Researcher: An aspartate in a loop, flanked by small and hydrophobic residues, marks this site on a Bacillota glycoside hydrolase family 65 C-terminal domain-containing protein.

The target is: MYRVGLEDILGFRVEKDKLFINPCIPKDWEGYSIRYTYGNAIYNIEVKNPDKVNKGVRKIIADGVVVKEGHINLVGDGVEHFVAVEM

The starting nanobody, numbered sequentially rather than by an antibody scheme, is: EVQLVESGGGLVQPGGSLRLSCAASGVTFSNNRMGWFRQAPGKGREFVATHNIGEVYTRTNYADSVKGRFTISRDNAGNSVYLQMNSLRAEDTAVYYCLFREYDGDSYGSGPPYWGQGTQVTVSS

Modelled complex:
Amino acid sequence: MYRVGLEDILGFRVEKDKLFINPCIPKDWEGYSIRYTYGNAIYNIEVKNPDKVNKGVRKIIADGVVVKEGHINLVGDGVEHFVAVEM
Amino acid sequence: EVQLVESGGGLVQPGGSLRLSCAASGVTFSNNRMGWFRQAPGKGREFVATHNIGEVYTRTNYADSVKGRFTISRDNAGNSVYLQMNSLRAEDTAVYYCLFREYDGDSYGSGPPYWGQGTQVTVSS
Repeated sequence: MYRVGLEDILGFRVEKDKLFINPCIPKDWEGYSIRYTYGNAIYNIEVKNPDKVNKGVRKIIADGVVVKEGHINLVGDGVEHFVAVEM
Repeated sequence: EVQLVESGGGLVQPGGSLRLSCAASGVTFSNNRMGWFRQAPGKGREFVATHNIGEVYTRTNYADSVKGRFTISRDNAGNSVYLQMNSLRAEDTAVYYCLFREYDGDSYGSGPPYWGQGTQVTVSS
């Protein structure tokens, strides 16, 4: 059985309370944005591709904090969050 | 352990203003979120405003119901948060709770929330 969706194309994957972002897009895309609802919280995710690559992540910044692990912990805190991903 | 001391609540007429203050002590990490939630009698706790300090940038967020009327700010040290509430309405009546949440940067979002004891705001003629 095959499942095709946002996870397979844009590299956006949520497992329980963890968000993994591993973009895989055409080189000529400048990026993309996702508005993801987790409980009563909103995660605005913006992926930028300034170096015109097909995949890979150089940096993730969540609400101004550099994320050192390969995922973000999602919190249903009623707040609008911003996640910047640089390819 | 983080401890929060809230102040500034009171009774005010519609159209009036109040300024809430919250001081945090016992802070472990410089990256943190402070903010305000409120709870009216018989209702759940609802988001009002947050001020998030990160190493890259600082960000504020507001509930739609308070945008343009409320302003959140921090002192220069970043351990106190303020809520300037202008053009107050009866529906703003609630207990206002200060929130503090630390982030260690390794796995963003893993830090526990800390809540104050609350300060009553009553908007009534």

Modeller: That is the target's Asp63. All structures and outcomes here are computed, not measured. Each mutant changes the nanobody and is compared with the baseline, the best design so far.

Researcher: Take asparagine 52 to arginine and glycine 54 to serine in CDR2, both grazing target Asp63, plus glycine 105 to serine in CDR3, whose backbone hydrogen-bonds to target Lys68's. Mutant and baseline should bind about equally: true or false?

Modeller: False; predicted binding is worse, with no reliable pose. Larger side chains may crowd these close approaches. The baseline stays.

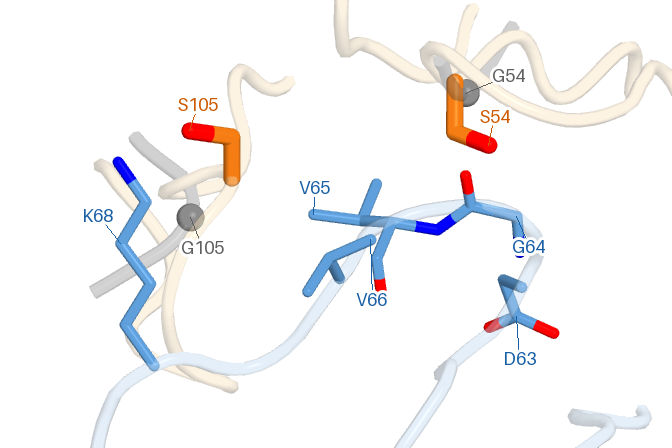
Serines 54 and 105 on the baseline pose near target Gly64 and Lys68, with old side chains gray, new ones orange and target residues blue. Only one of the repeated predictions is pictured each time, with dashes for its possible hydrogen bonds; a bond that most other predictions lack is treated as absent in the text.

Researcher: Consider arginine 33 to leucine, asparagine 52 to isoleucine and tyrosine 108 to tryptophan. Arg33, in CDR1, salt-bridges target Asp63 and Asp77; Asn52 grazes Asp63; Tyr108 hydrogen-bonds to it and lies against Ala62, Val65 and Ile72. Should this bind worse?

Modeller: No, it should bind better, and becomes the baseline. Leu33 meets target Val79, Ile52 rests on Asp63, and Trp108 hydrogen-bonds to Ala62's backbone. Binder Arg101 now pairs with Asp77. That bridge and the nonpolar packing may together offset losing Arg33.

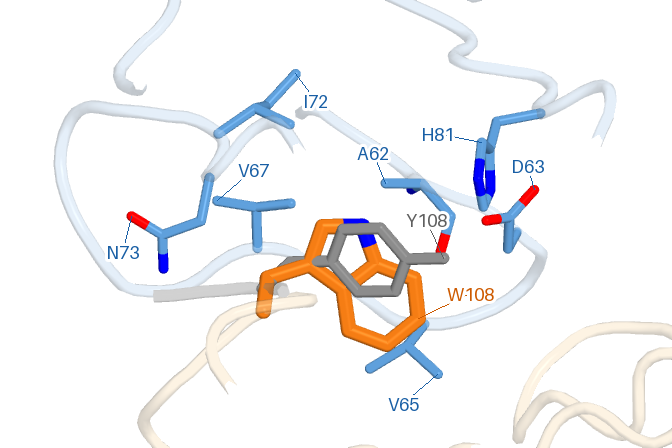
Tyrosine 108 to tryptophan among target Ala62, Asp63, Val65 and Asn73.

Researcher: Might glycine 54 to arginine with arginine 101 to leucine wreck binding? Gly54 skims the target's Asp63 loop; Arg101 touches Val75 and salt-bridges Asp77.

Modeller: Yes, binding is predicted to worsen greatly, and no dependable pose emerges. Leucine cannot pair with Asp77, and position 54 may lack room for arginine.

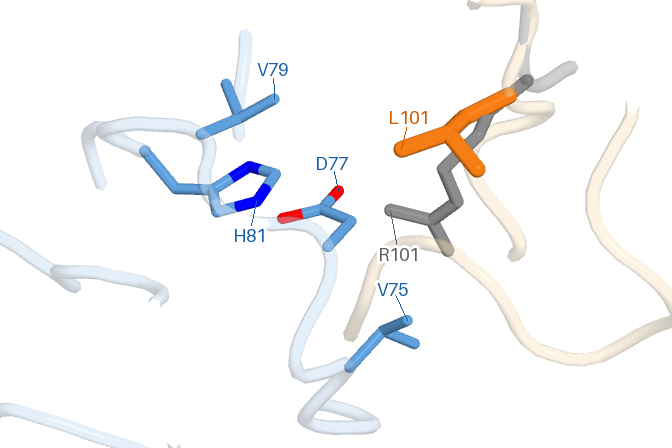
Arginine 101 to leucine on the baseline pose, near target Val75 and Asp77.

Researcher: Binder Glu55 bonds backbone to backbone with target Gly64, Tyr103 hydrogen-bonds to Asp63, and Trp108 covers Ala62, Asp63 and Val65. Say whether glutamate 55 to tyrosine, tyrosine 103 to alanine and tryptophan 108 to aspartate hurt or help.

Modeller: They hurt predicted binding, and the pose changes. Tyr55 and Ala103 make no consistent contact, while Asp108 touches only target Val65. Swapping a large ring for a negative charge near Asp63 plausibly contributes.

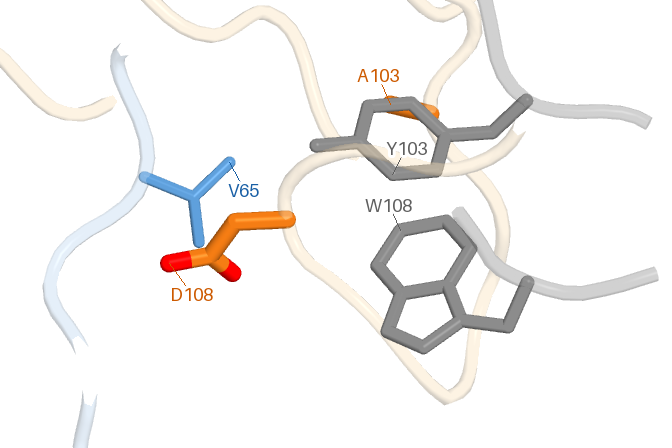
Aspartate 108 and alanine 103 with target Val65, the baseline overlaid on the mutant's pose.

Researcher: What's the verdict on isoleucine 52 to tryptophan with serine 107 to tyrosine? Ile52 leans on target Asp63; Ser107 brushes Glu69 and Asn73.

Modeller: Unfavorable: much weaker predicted binding, without a trustworthy pose. Either ring could be too bulky for its place.

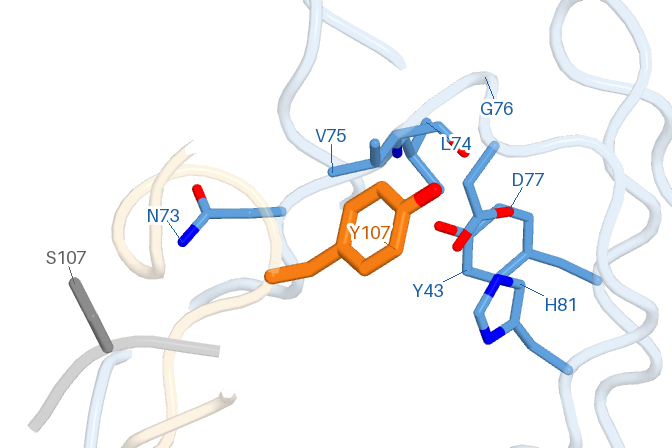
Serine 107 to tyrosine on the baseline pose, near target Tyr43 and Asn73.

Researcher: Binder Val56 contacts target Ile61 and Gly64, and Tyr103 hydrogen-bonds to Asp63. Is the mutant with valine 56 to leucine and tyrosine 103 to isoleucine predicted to bind more strongly?

Modeller: Yes, it appears to, so both mutations carry forward. Leu56 keeps valine's contacts, and Ile103 settles against target Val65. Trp108 also reaches target Tyr43 and Ile72, and Gly105 bonds to Lys68's backbone. Better hydrophobic packing may outweigh the lost hydrogen bond.

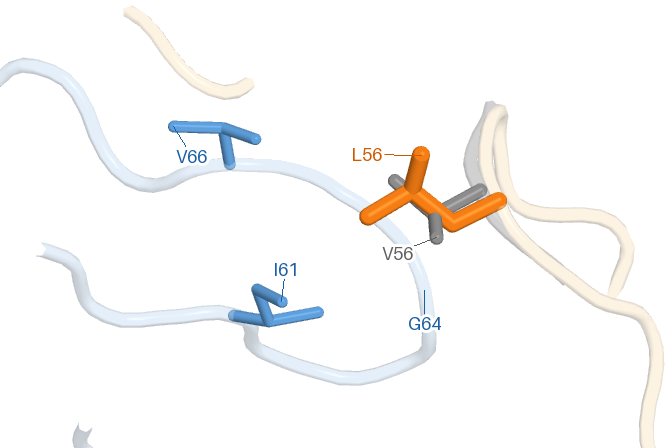
Valine 56 to leucine beside target Ile61, Gly64 and Val66.

Researcher: Now leucine 56 to alanine, against target Ile61 and Gly64, with glycine 105 to histidine, at the backbone bond to Lys68. Predicted binding stays about equal: true or false?

Modeller: False; it is predicted to be far worse. Yet Ala56 keeps the same partners, and His105 adds contacts with target Val65, Val66 and Lys68. The contacts don't explain the drop, though alanine buries less surface and histidine might strain the loop.

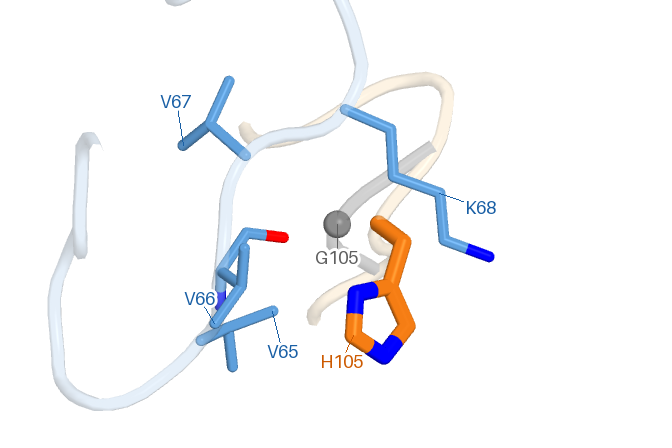
Glycine 105 to histidine beside target Val65, Val66 and Lys68.

Researcher: Binder Ile103 sits on target Val65, and Ser107 lightly touches Glu69 and Asn73. Should isoleucine 103 to alanine with serine 107 to arginine bind worse?

Modeller: Yes, far worse in the prediction, with no convincing pose. Alanine would cover less of Val65, and arginine, like tyrosine earlier, may be too large at 107.

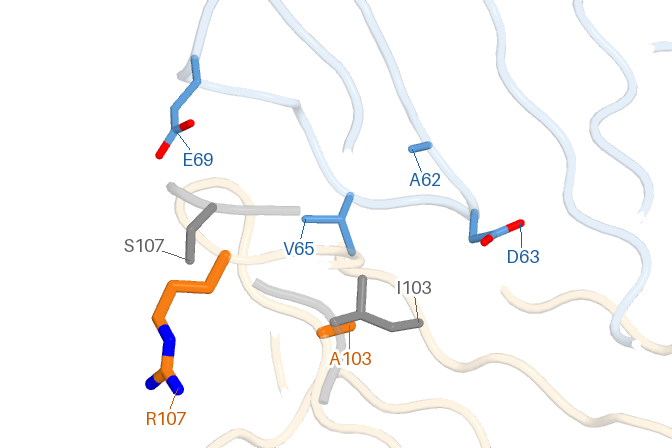
Alanine 103 and arginine 107, with target Asp63, Val65 and Glu69.

Researcher: Should I worry about isoleucine 52 to valine with tyrosine 57 to glycine? Both old residues contact target Asp63, and Tyr57 also hydrogen-bonds to Gly64's backbone.

Modeller: Yes, predicted binding falls steeply and the pose is uncertain. Both mutations remove bulk, probably leaving that target loop poorly supported.

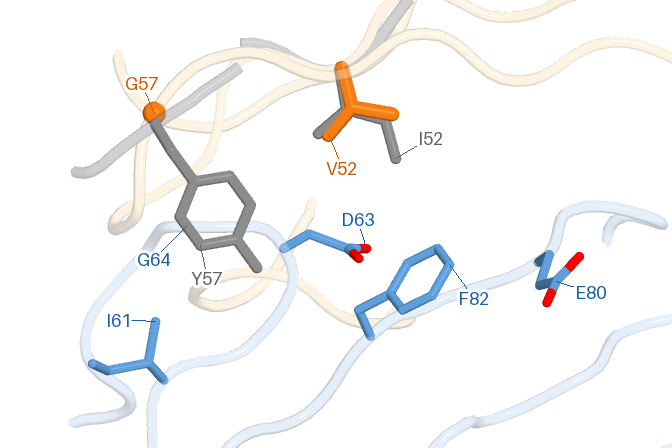
Glycine 57 and valine 52 on the baseline pose, near target Asp63 and Gly64.

Researcher: Do isoleucine 52 to threonine, glutamate 55 to glycine and leucine 56 to arginine hurt or help? The originals touch target Asp63, Val65 and Ile61 respectively, and the last two bond to Gly64's backbone.

Modeller: They hurt predicted binding badly, leaving no reliable pose. Glycine could loosen the backbone pairing, and a charge seems ill suited to hydrophobic Ile61.

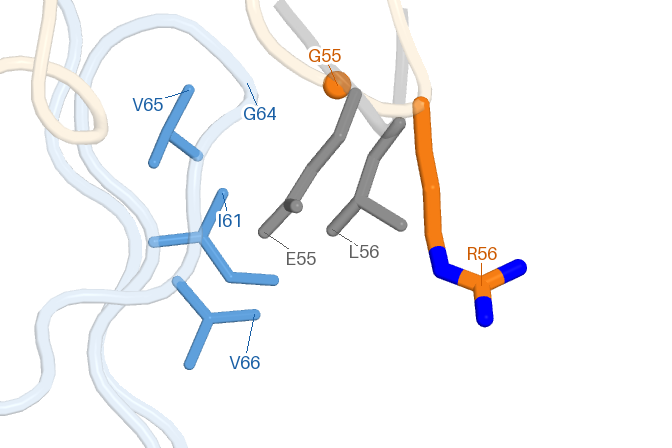
Arginine 56 and glycine 55 on the baseline pose, near target Ile61, Gly64 and Val65.

Researcher: And the verdict on asparagine 31 to threonine with aspartate 106 to arginine? Asn31 contacts target Val65; Asp106 grazes Lys68 and Glu69.

Modeller: Favorable: stronger predicted binding, making this the baseline. Thr31 still meets Val65 and Arg106 remains peripheral, so the contacts offer no explanation. Threonine's methyl may suit valine, or a positive charge may suit this acidic surface.

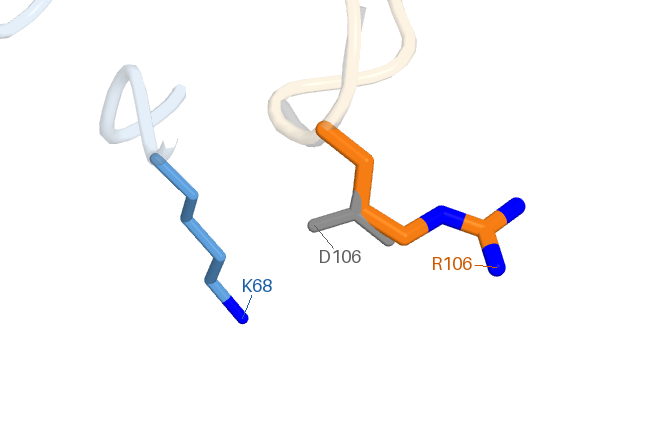
Aspartate 106 to arginine near target Lys68.

Researcher: Binder Leu33 rests on target Val79, and Gly109 skims Asn73 and Val75. Is leucine 33 to alanine with glycine 109 to phenylalanine predicted to bind more strongly?

Modeller: No, it appears to bind far more weakly, with no settled pose. Alanine may fall short of Val79, while phenylalanine may crowd the neighboring Trp108 site.

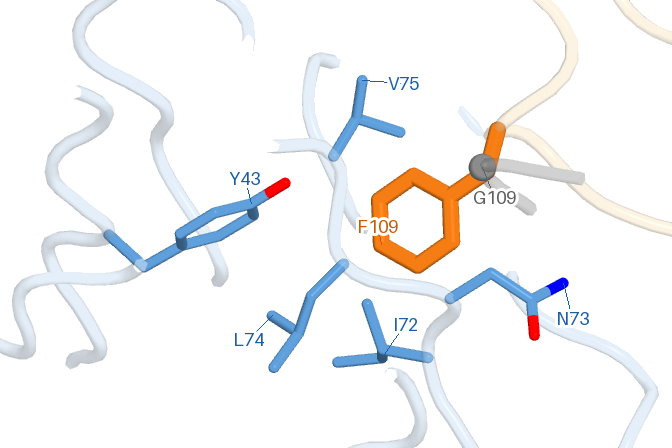
Glycine 109 to phenylalanine near target Tyr43, Asn73 and Val75.

Researcher: Take isoleucine 52 to asparagine, on target Asp63, with arginine 101 to methionine, at the Asp77 salt bridge. Predicted binding is about equal: true or false?

Modeller: False; it is predicted to be far worse, and the pose is unreliable. The starting design has a pose with Asn52, but uses Arg33 to pair with target Asp77. This mutant has neither arginine, which may be the trouble.

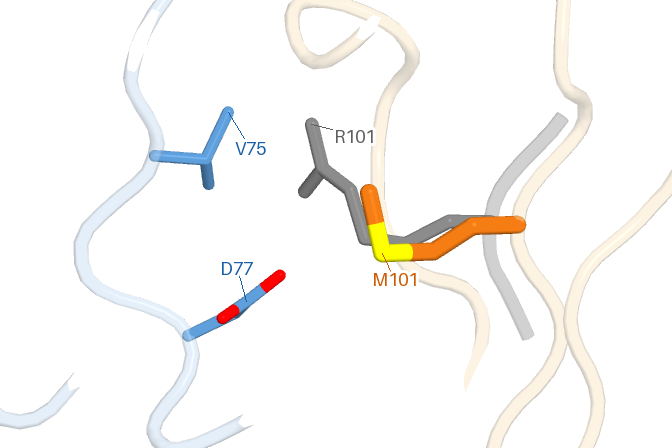
Arginine 101 to methionine near target Val75 and Asp77.

Researcher: Should leucine 33 to tyrosine, isoleucine 52 to glycine and tyrosine 57 to phenylalanine bind worse? Leu33 touches target Val79, the others touch Asp63, and Tyr57 hydrogen-bonds to Gly64.

Modeller: Yes, much worse by prediction, without a credible pose. Crowding at 33, a gap at 52 or the missing hydroxyl at 57 could each be responsible.

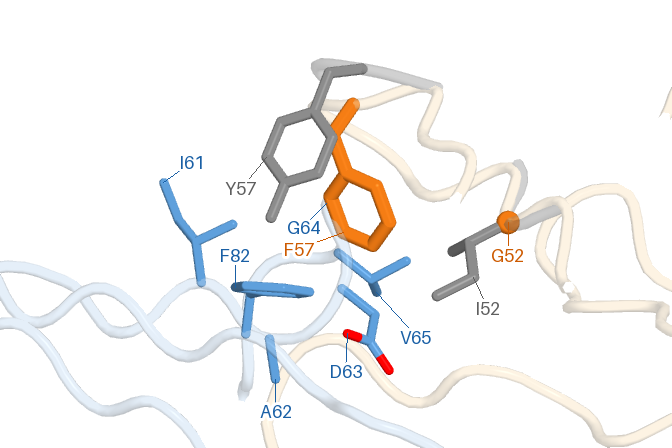
Phenylalanine 57 and glycine 52 on the baseline pose, near target Asp63 and Gly64.

Researcher: Could isoleucine 52 to histidine, arginine 59 to glycine and tryptophan 108 to methionine wreck binding? Ile52 meets target Asp63, Arg59 lies on Phe82, and Trp108 nestles among Tyr43, Ala62, Val67, Ile72 and His81.

Modeller: Yes, predicted binding drops sharply, and no pose is dependable. Methionine lacks tryptophan's broad face and hydrogen-bonding NH, and glycine would uncover Phe82, though neither is tested alone.

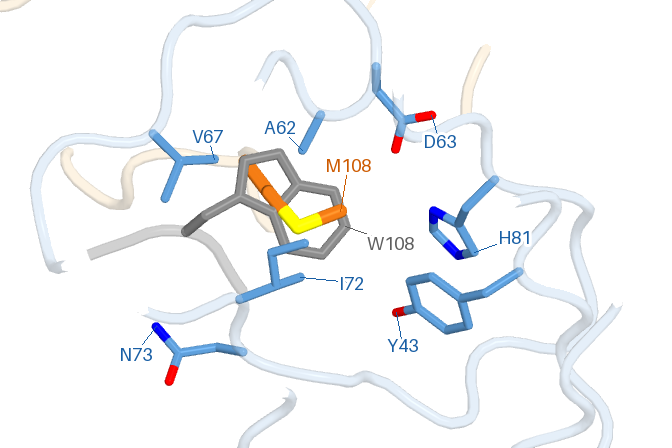
Tryptophan 108 to methionine among target Tyr43, Ala62, Ile72 and His81.

Researcher: Say whether threonine 31 to valine with leucine 56 to tryptophan hurts or helps. Thr31 touches target Val65; Leu56 contacts Ile61 and bonds to Gly64's backbone.

Modeller: It hurts greatly in the prediction, and the pose is doubtful. Valine is about threonine's size, so I suspect tryptophan's bulk, though the lost hydroxyl could matter.

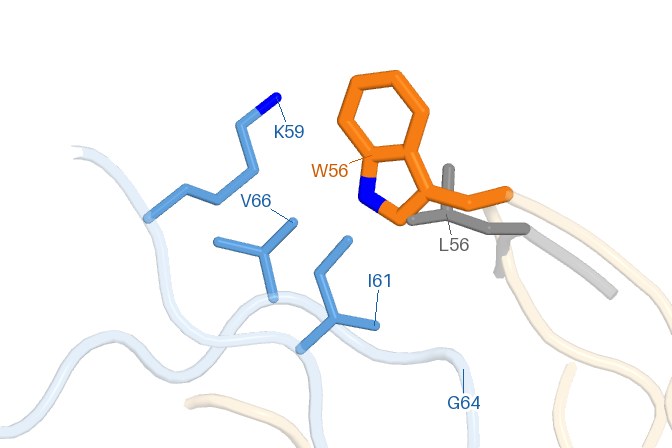
Leucine 56 to tryptophan near target Ile61, Gly64 and Val66.

Researcher: Which design is best overall, and what does this target want?

Modeller: The one carrying Thr31, Leu33, Ile52, Leu56, Ile103, Arg106 and Trp108, with a confidently modelled interface and far better predicted binding than the start: EVQLVESGGGLVQPGGSLRLSCAASGVTFSTNLMGWFRQAPGKGREFVATHIIGELYTRTNYADSVKGRFTISRDNAGNSVYLQMNSLRAEDTAVYYCLFREIDGRSWGSGPPYWGQGTQVTVSS

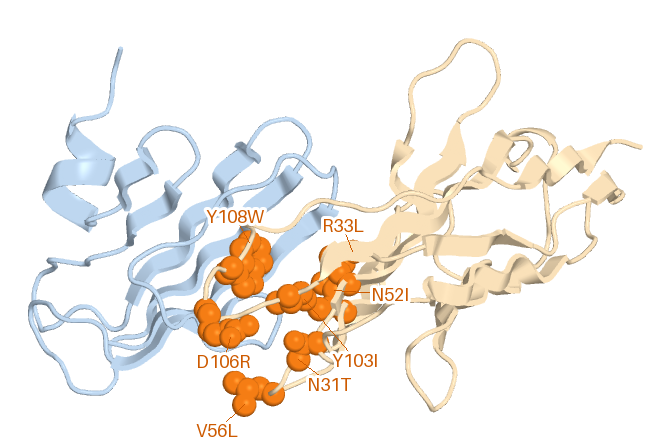
The final complex, target pale blue and binder pale orange, with mutated side chains as orange spheres.

Modeller: Since the mutations come in groups, individual roles are inferences. The predictions favor tryptophan at binder position 108, in the hydrophobic patch around target Ala62 and Ile72, and arginine at 101 to pair with Asp77. They favor medium aliphatic side chains at 33, 52, 56 and 103, against target Val79, Asp63, Ile61 and Val65 respectively. Binder Glu55, Leu56 and Tyr57 supply hydrogen bonds to target Gly64's backbone, while Thr31 and Arg106 are favored as a pair.

The predictions argue against replacing binder glycines 54, 105 and 109, enlarging Ser107, removing the charge at 101, or trading those fitted hydrophobic side chains for much smaller or bulkier ones.